The target is an ImmA/IrrE family metallo-endopeptidase from Lacticaseibacillus, or possibly one domain of it: MNEVALEILNRVMQFAFDHGISVEFARMDREQTPVVNTIRKLIILNSDWPNKNKFPFQAAHELGHILNGDRGQFHYIPRLFRSGVESRANQTALSLIVPMYFDEIDTENANVDKFMEDLAVPIEAKDDGINAIRAFYFDD

The starting design is a 75-residue minibinder: MRERDVLFVRLYIEDGVVELFVTPRGFEVFFGDDIAFIDPETLTAEYGYDDPDSPRFREAVELAKRLARELARRR

Predicted complex (target, then binder):
């Protein structure tokens, strides 16, 4: 696990703790993705996940489900809208980790490709990453 | 559970896979989008939703309770 990913993971874990959200690790099948209980506010990450640099993004994604109120609402949402739920979880995840990653990086040195590589952010979230970086530097 | 590791158990049932996590605070049960929690002392289940249309999930939770009893006996 690279040092940047470890630092961001520690910040994400602190955020979870401060909001009454538990994050645990369990050994699962090598490519099994995390689980979340959005009612009990519990996230379980796979300690055997191949690329551990992804732990900050994985944790933030599941936090996004909790913060967005997901899963507790699936009774009323048709399953065809699940991709939108995942996209919103990614948006929340990036809104959390982008400020943590870029807080000591000047705008002229911001590099979205390096950010995505350092934290193994999935390519389908790249546009959300760009938007979060713009918001961090330019909105307000 | 860094002082008590979270244990993961996969339970295969008819037409699905139940994921059971043994945590210091109890048993977390996942089956697709269905969630439940089993209290480690009372062995009663708390469902995350009103239990809608999954008799398979209720069956899975009853199986998870039996495993929970066995694990409690070993501790």
């Amino acid at each position: 696990m690279n040092e940047v990913a470890l630092e961001i993971l520690n910040r994400v874990m602190q955020f979870a703790f401060d909001h009454g959200i538990s994050v645990e690790f369990a050994r699962m099948d090598r490519e099994q993705t995390p689980v979340v209980n959005t009612i009990r506010k519990l996230i379980i990450l796979n300690s055997d996940w191949p690329n551990k640099n992804k732990f900050p993004f994985q944790a933030a994604h599941e936090l996004g489900h909790i913060l967005n109120g997901d899963r507790g609402q699936f009774h009323y949402i048709p399953r065809l809208f699940r991709s939108g739920v995942e996209s919103r979880a990614n948006q929340t995840a990036l809104s959390l980790i982008v400020p943590m990653y870029f807080d000591e990086i000047d705008t002229e040195n911001a590099n979205v490709d390096k950010f995505m590589e350092d934290l193994a952010v999935p390519i389908e979230a790249k546009d959300d990453g760009i938007n979060a970086i713009r918001a961090f530097y330019f909105d307000d | 559970m860094r002082e008590r590791d979270v244990l993961f158990v996969r339970l295969y049932i008819e037409d699905g896979v139940v994921e059971l996590f043994v945590t210091p605070r109890g048993f977390e049960v996942f089956f697709g989008d269905d969630i439940a929690f089993i209290d480690p002392e009372t062995l009663t289940a708390e469902y995350g939703y009103d239990d809608p249309d999954s008799p398979r999930f209720r069956e899975a939770v009853e199986l998870a309770k039996r495993l929970a009893r066995e694990l409690a006996r070993r501790r």

The binder lays a four-stranded sheet against the target. Binder Phe8, Phe21 and Phe30 cover a largely nonpolar surface formed by target Ala26, Met28, Val35, Val36 and Ile44. Around it, binder Arg10, Glu28 and Asp33 form salt bridges with target Asp29, Arg40 and Arg82, respectively. All structures and effects on binding described here are computed, not measured.

The first candidate, F8H, is a better predicted binder than the starting design and becomes the incumbent. On the binder's first strand, histidine keeps the old ring's contact with target Met28 but gives up Gln32. Nearby, binder Val6 gains a backbone hydrogen bond with target Phe25, and binder Asp5 a hydrogen bond with target Ser47, while two hydrogen bonds disappear elsewhere. The smaller ring may let this edge settle closer.

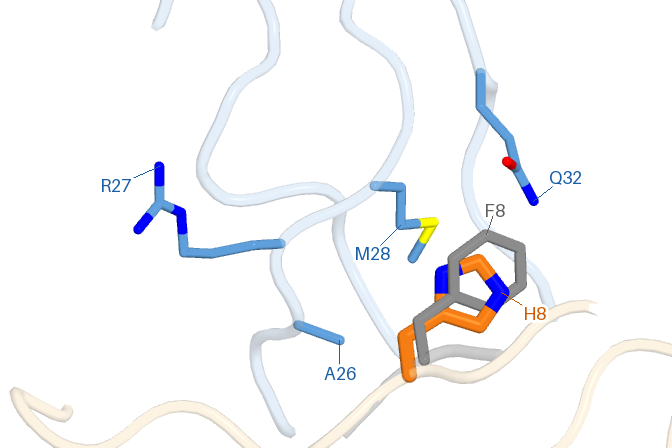
F8H beside target Ala26, Arg27, Met28 and Gln32, with the old side chain gray, the new one orange and target residues blue. Each close-up shows one of several predicted models, with close polar atoms joined by dashes; some don't hold up in repeat predictions, and the text doesn't count them.

D33W+D34N is predicted to destabilize the complex severely. Binder Asp33 pairs with target Arg82 from a loop, while binder Asp34 only grazes target His75. With both charges gone and a bulky indole added, the binder has no reliable placement. Losing the salt bridge is a plausible cause, but the two replacements cannot be separated.

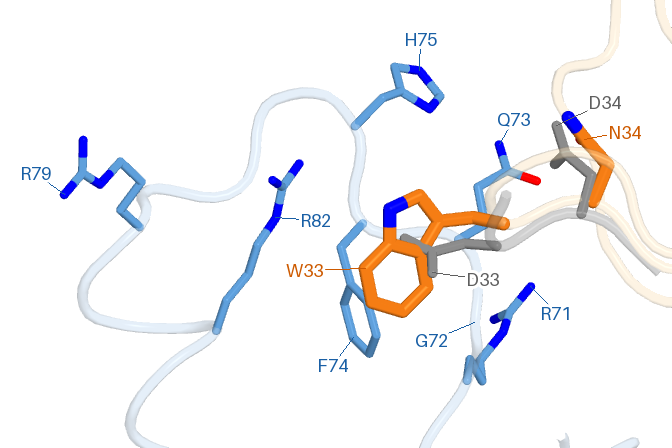
D33W+D34N near target Phe74, His75, Arg79 and Arg82.

With H8I, predicted binding is far weaker, and no convincing complex forms. Isoleucine is hydrophobic enough for target Met28, so shape is the likelier problem: phenylalanine and histidine both offer a flat ring, whereas isoleucine branches close to the backbone.

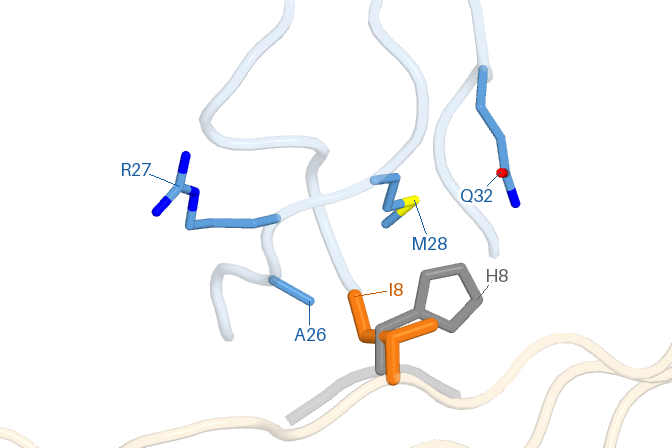
H8I overlaid on the incumbent's pose, beside target Ala26, Arg27, Met28 and Gln32.

E3F outperforms the incumbent in silico and takes its place. The glutamate in the binder's N-terminal loop has no lasting partner, but phenylalanine reaches target Leu9 and Phe25, probably burying additional nonpolar surface. Binder Met1 now meets target Leu6, and binder His8 and Arg10 gain hydrogen bonds to the target's Arg27 backbone and Gln32, respectively. Contacts with target Ala26 and Asn37 are lost elsewhere.

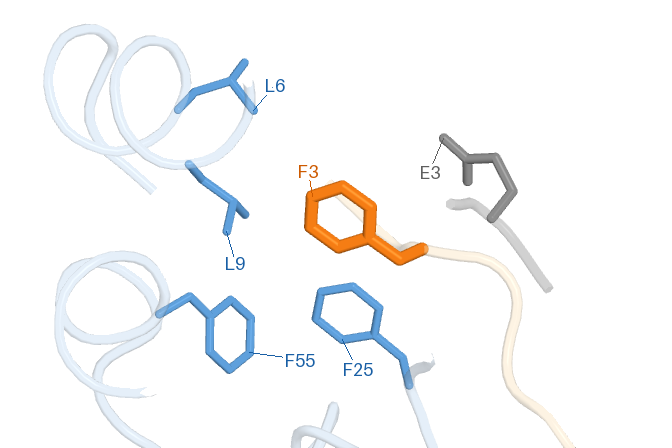
E3F among target Leu6, Leu9, Phe25 and Phe55.

E28Q+G48R is a much poorer predicted binder, with no well-defined docking. From the third strand, binder Glu28 pairs with target Arg40, hydrogen-bonds to Asn37 and rests against Leu42; binder Gly48 just brushes target Ile39. Glutamine cannot make the salt bridge, and arginine adds bulk and positive charge, so either could be responsible.

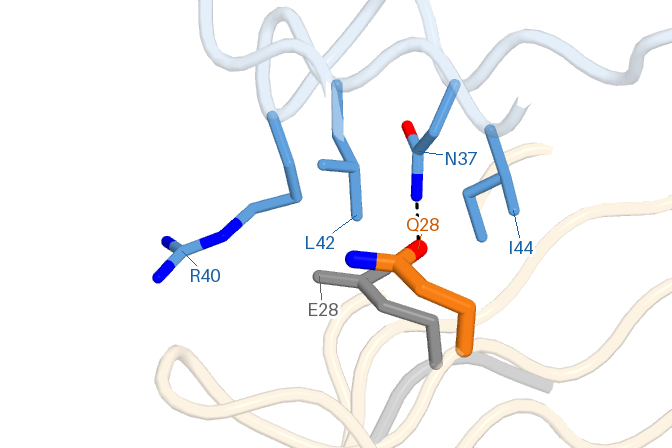
E28Q near target Asn37, Arg40, Leu42 and Ile44.

R10N is predicted to be harmful. Asparagine on the binder's first strand keeps the hydrogen bond to target Gln32 but loses the salt bridge to Asp29. Although binder Phe30 recovers contact with target Asn37, the charge pair appears to be worth more.

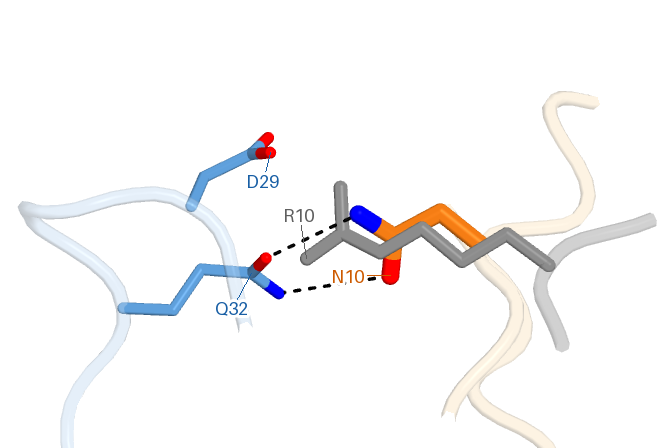
R10N facing target Asp29 and Gln32.

H8V underperforms badly in silico, leaving the binder's position uncertain. Valine has no side-chain donor to replace the histidine's hydrogen bond to the target's Arg27 backbone, and less surface for Met28. Since phenylalanine is tolerated here without such a donor, the second failure of a branched residue points more toward shape.

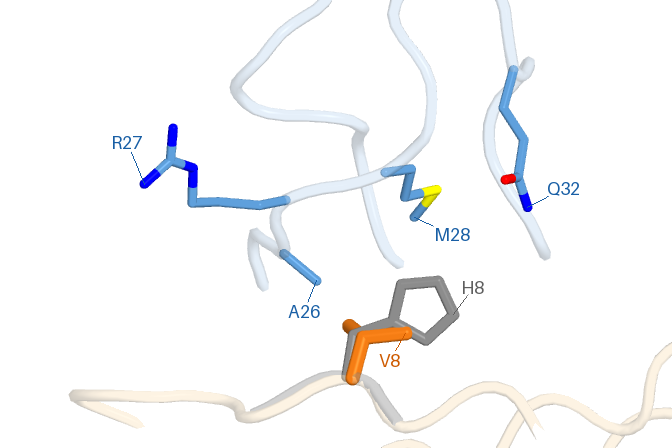
H8V overlaid on the incumbent's pose, beside target Ala26, Arg27, Met28 and Gln32.

Predicted binding drops sharply with F3Y+F21L, and no dependable arrangement emerges. Tyrosine brings a hydroxyl to the nonpolar patch at target Leu9 and Phe25. Leucine shrinks the second-strand side chain that spans target Ala26, Met28, Val35 and Ile44. Both could disturb hydrophobic packing, and their shares are unknown.

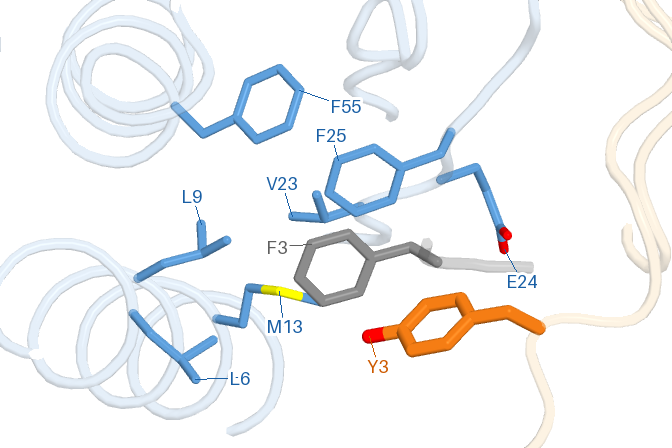
F3Y overlaid on the incumbent's pose, near target Leu6, Leu9, Phe25 and Phe55.

T23I is predicted to be very harmful, and the complex is no longer credibly modelled. Binder Thr23, on the second strand, makes only glancing contact with target Leu42, which does not explain so large an effect. The extra bulk or the missing hydroxyl may matter.

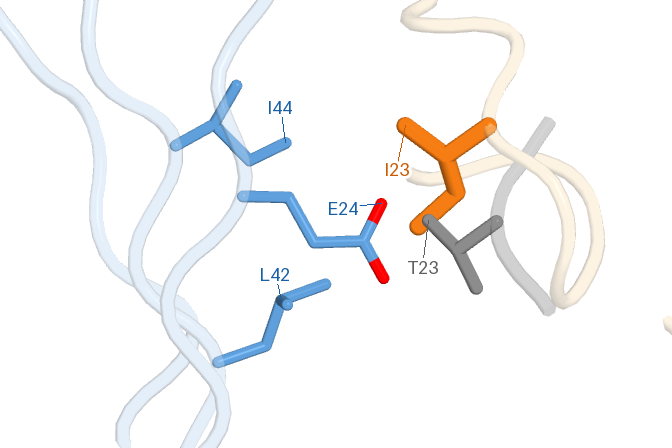
T23I near target Glu24, Leu42 and Ile44.

F21K is a far poorer predicted binder and finds no settled position. Lysine puts a charge where the binder's ring sits among target Ala26, Met28, Val35 and Ile44, and burying it there would presumably be costly.

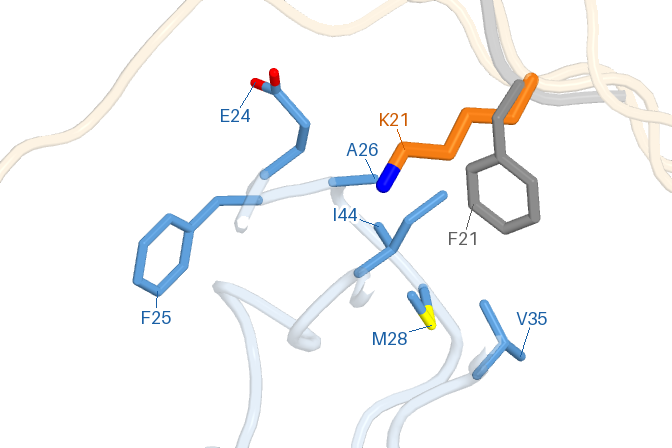
F21K overlaid on the incumbent's pose, near target Ala26, Met28, Val35 and Ile44.

F21Q is also predicted to destabilize the complex greatly, again without reliable docking. Glutamine is neutral, so charge cannot be the whole story. Its polar amide seems a poor substitute for a ring on this greasy surface.

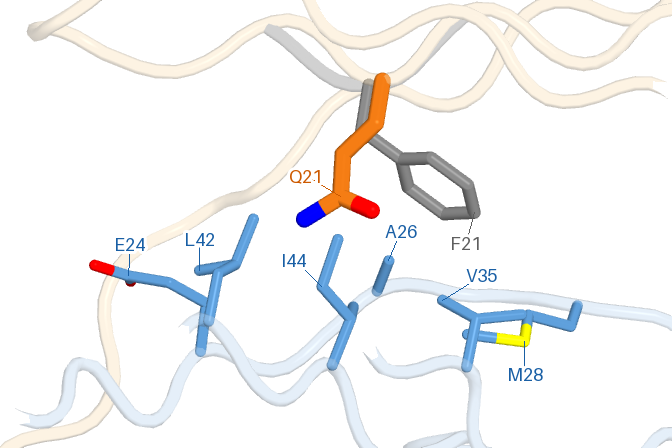
F21Q overlaid on the incumbent's pose, near target Ala26, Met28, Val35 and Ile44.

For H8V+F21Y, predicted binding is much weaker, and the binder's placement is unresolved. Tyrosine retains the ring facing target Val35 and Ile44 while adding a hydroxyl. Because H8V alone already has this effect, the candidate says little about tyrosine.

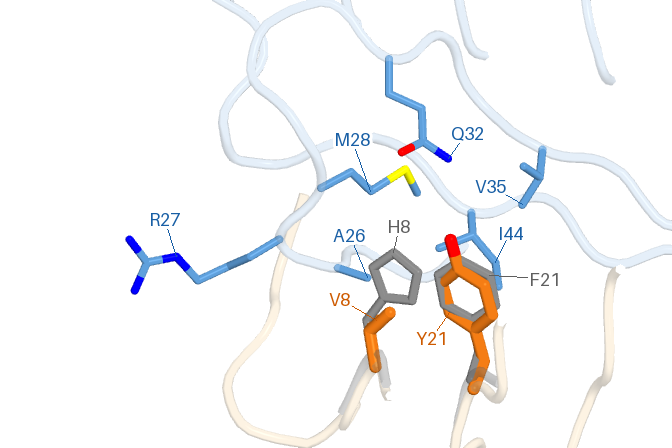
H8V+F21Y overlaid on the incumbent's pose, near target Arg27, Met28, Val35 and Ile44.

F21M underperforms by a wide margin in silico, with no trustworthy complex. Methionine is nonpolar, so hydrophobicity alone seems insufficient. Taken with lysine and glutamine, it suggests that the target surface around Met28 and Val35 needs the breadth and rigidity of the phenyl ring.

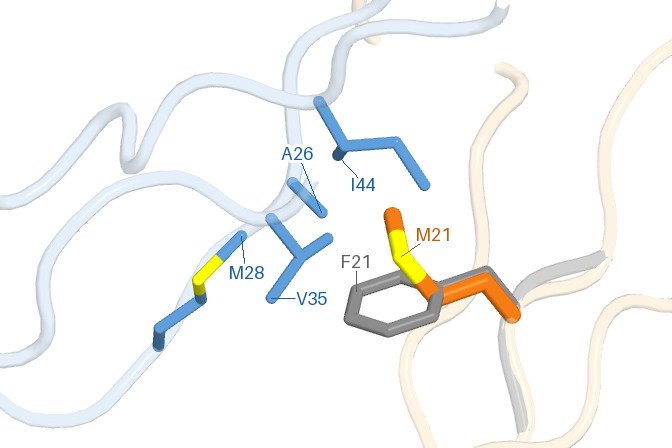
F21M overlaid on the incumbent's pose, near target Ala26, Met28, Val35 and Ile44.

I35V is predicted to stabilize the complex and is carried forward. In the incumbent, this fourth-strand isoleucine lies against target Asn37, and valine does the same. Binder Phe30 regains contact with that asparagine, while binder Glu28 loses its hydrogen bond to it. One fewer carbon may let the sheet sit more comfortably, though the contacts give no clear reason.

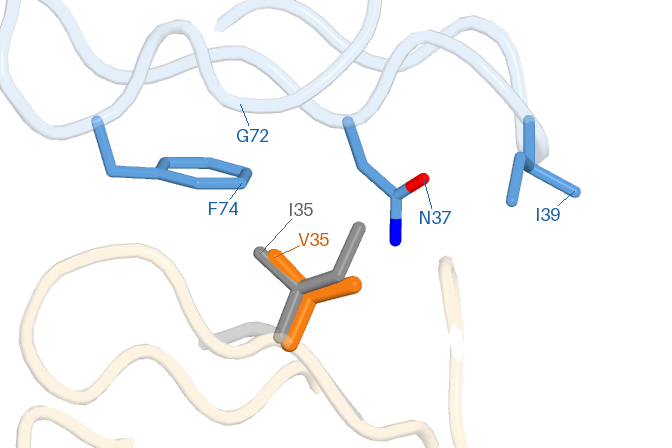
I35V near target Asn37, Ile39, Gly72 and Phe74.

Y12T is predicted to be harmless, but brings no clear gain, so the incumbent stays. Neither side chain at this first-strand position engages the target consistently, which probably explains the tolerance. A new contact between binder Asp53 and target His75 makes no evident difference.

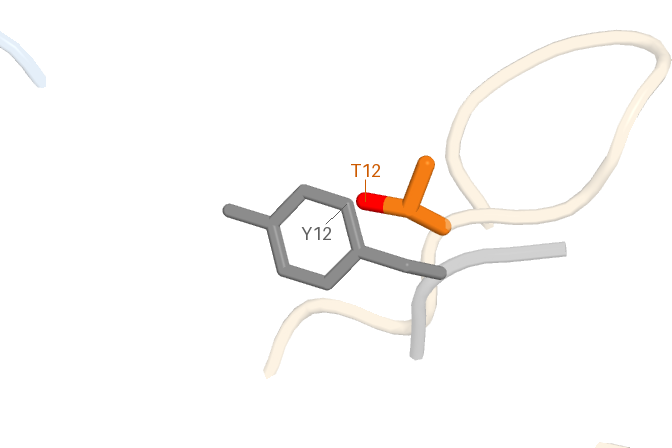
Y12T, with no target residue close enough to be drawn.

With D5E+V6I, predicted binding is stronger, and this candidate becomes the incumbent. Each replacement adds one carbon in the binder's N-terminal loop. Glu5 keeps the hydrogen bond to target Ser47 and lies against Arg27 and Ser47 instead of Phe25 and Ala26. Binder Ile6 retains the contact with target Glu24 and the backbone hydrogen bond with Phe25, and also reaches Ala26 and Ile44. The loop seems to fit more fully, though neither replacement can take sole credit.

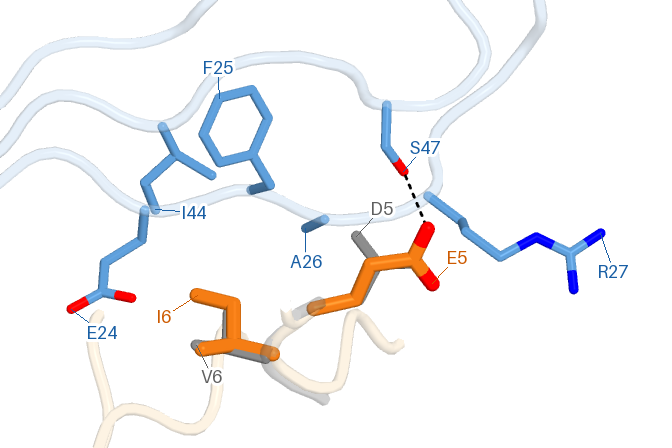
D5E+V6I along target Glu24, Phe25, Ala26, Arg27, Ile44 and Ser47.

E28I+L67V is a much poorer predicted binder, lacking any well-supported pose. Isoleucine removes the binder's salt bridge to target Arg40. Binder Leu67 lies in the helix without regular target contact, so any effect of valine there would probably come through the fold.

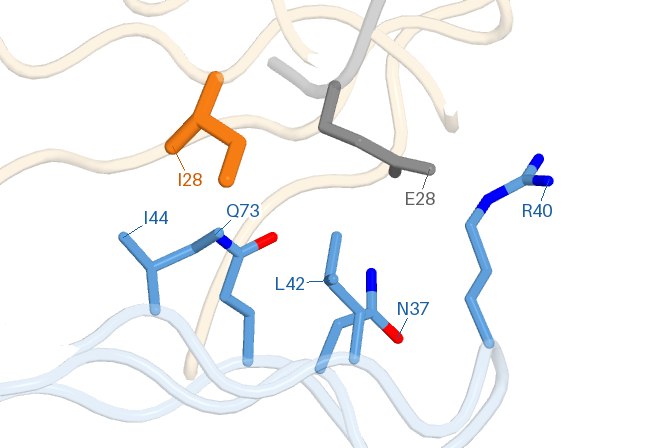
E28I near target Asn37, Arg40, Leu42, Ile44 and Gln73.

E28I alone is likewise predicted to be severely harmful, so L67V is not needed for the loss of docking. Isoleucine might still lean against target Leu42, but it cannot balance Arg40. The earlier glutamine candidate also lacks this charge, consistent with a need for the carboxylate.

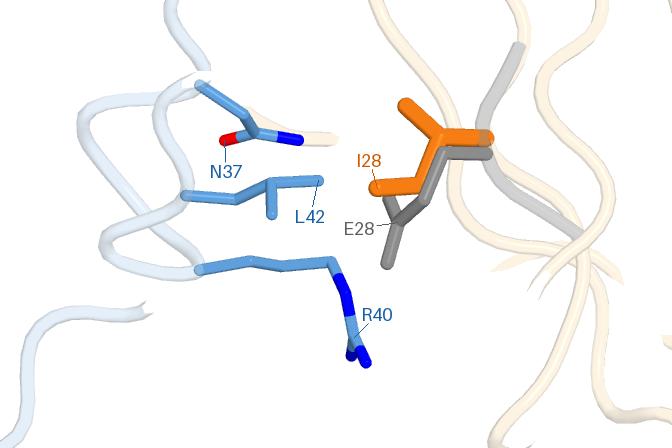
E28I overlaid on the incumbent's pose, near target Asn37, Arg40 and Leu42.

E5D makes predicted binding far weaker. Binder Glu5 touches target Arg27 and hydrogen-bonds to Ser47, whereas the aspartate holds no consistent contact. Aspartate does reach Ser47 in earlier designs with binder Val6, so the longer side chain may be needed specifically alongside Ile6.

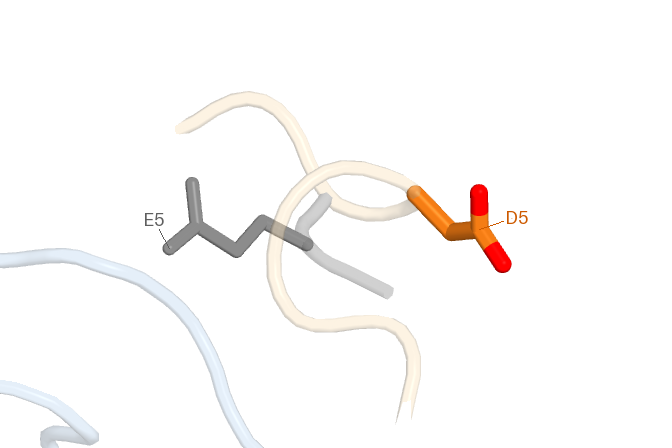
E5D with the incumbent overlaid on the new pose, where no target residue is close enough to be drawn.

The best design overall carries E3F+D5E+V6I+F8H+I35V. It is a far better predicted binder than the starting design, and its interface is modelled with confidence.

Its sequence is: MRFREILHVRLYIEDGVVELFVTPRGFEVFFGDDVAFIDPETLTAEYGYDDPDSPRFREAVELAKRLARELARRR

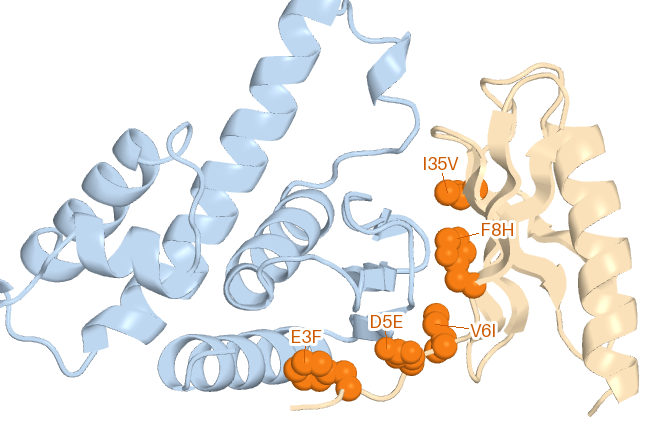
The whole final complex, with the target pale blue, the binder pale orange and side chains that differ from the start as orange spheres.

For this target, the predictions favor a nonpolar center with charged partners around it. The center is binder Phe21, against target Ala26, Met28, Val35 and Ile44, with binder Phe30 covering the neighboring stretch from Val35 to Asn37. At binder position 8 they favor a flat ring, preferably histidine, which can both touch target Met28 and hydrogen-bond to the Arg27 backbone. The binder's N-terminal loop does best with Phe3 against target Leu9, Phe25 and Phe55, and with Glu5 and Ile6 together along target Glu24 to Arg27. Valine is preferred to isoleucine at binder position 35, while position 12 tolerates a smaller residue.

Around the rim, the predictions favor keeping binder Arg10 opposite target Asp29 and binder Glu28 opposite target Arg40. The same may hold for binder Asp33 opposite target Arg82, though it is never changed alone. They argue against removing those charges, and against flexible side chains at binder position 21, branched ones at 8, isoleucine at 23, or shortening Glu5 once Ile6 is in place.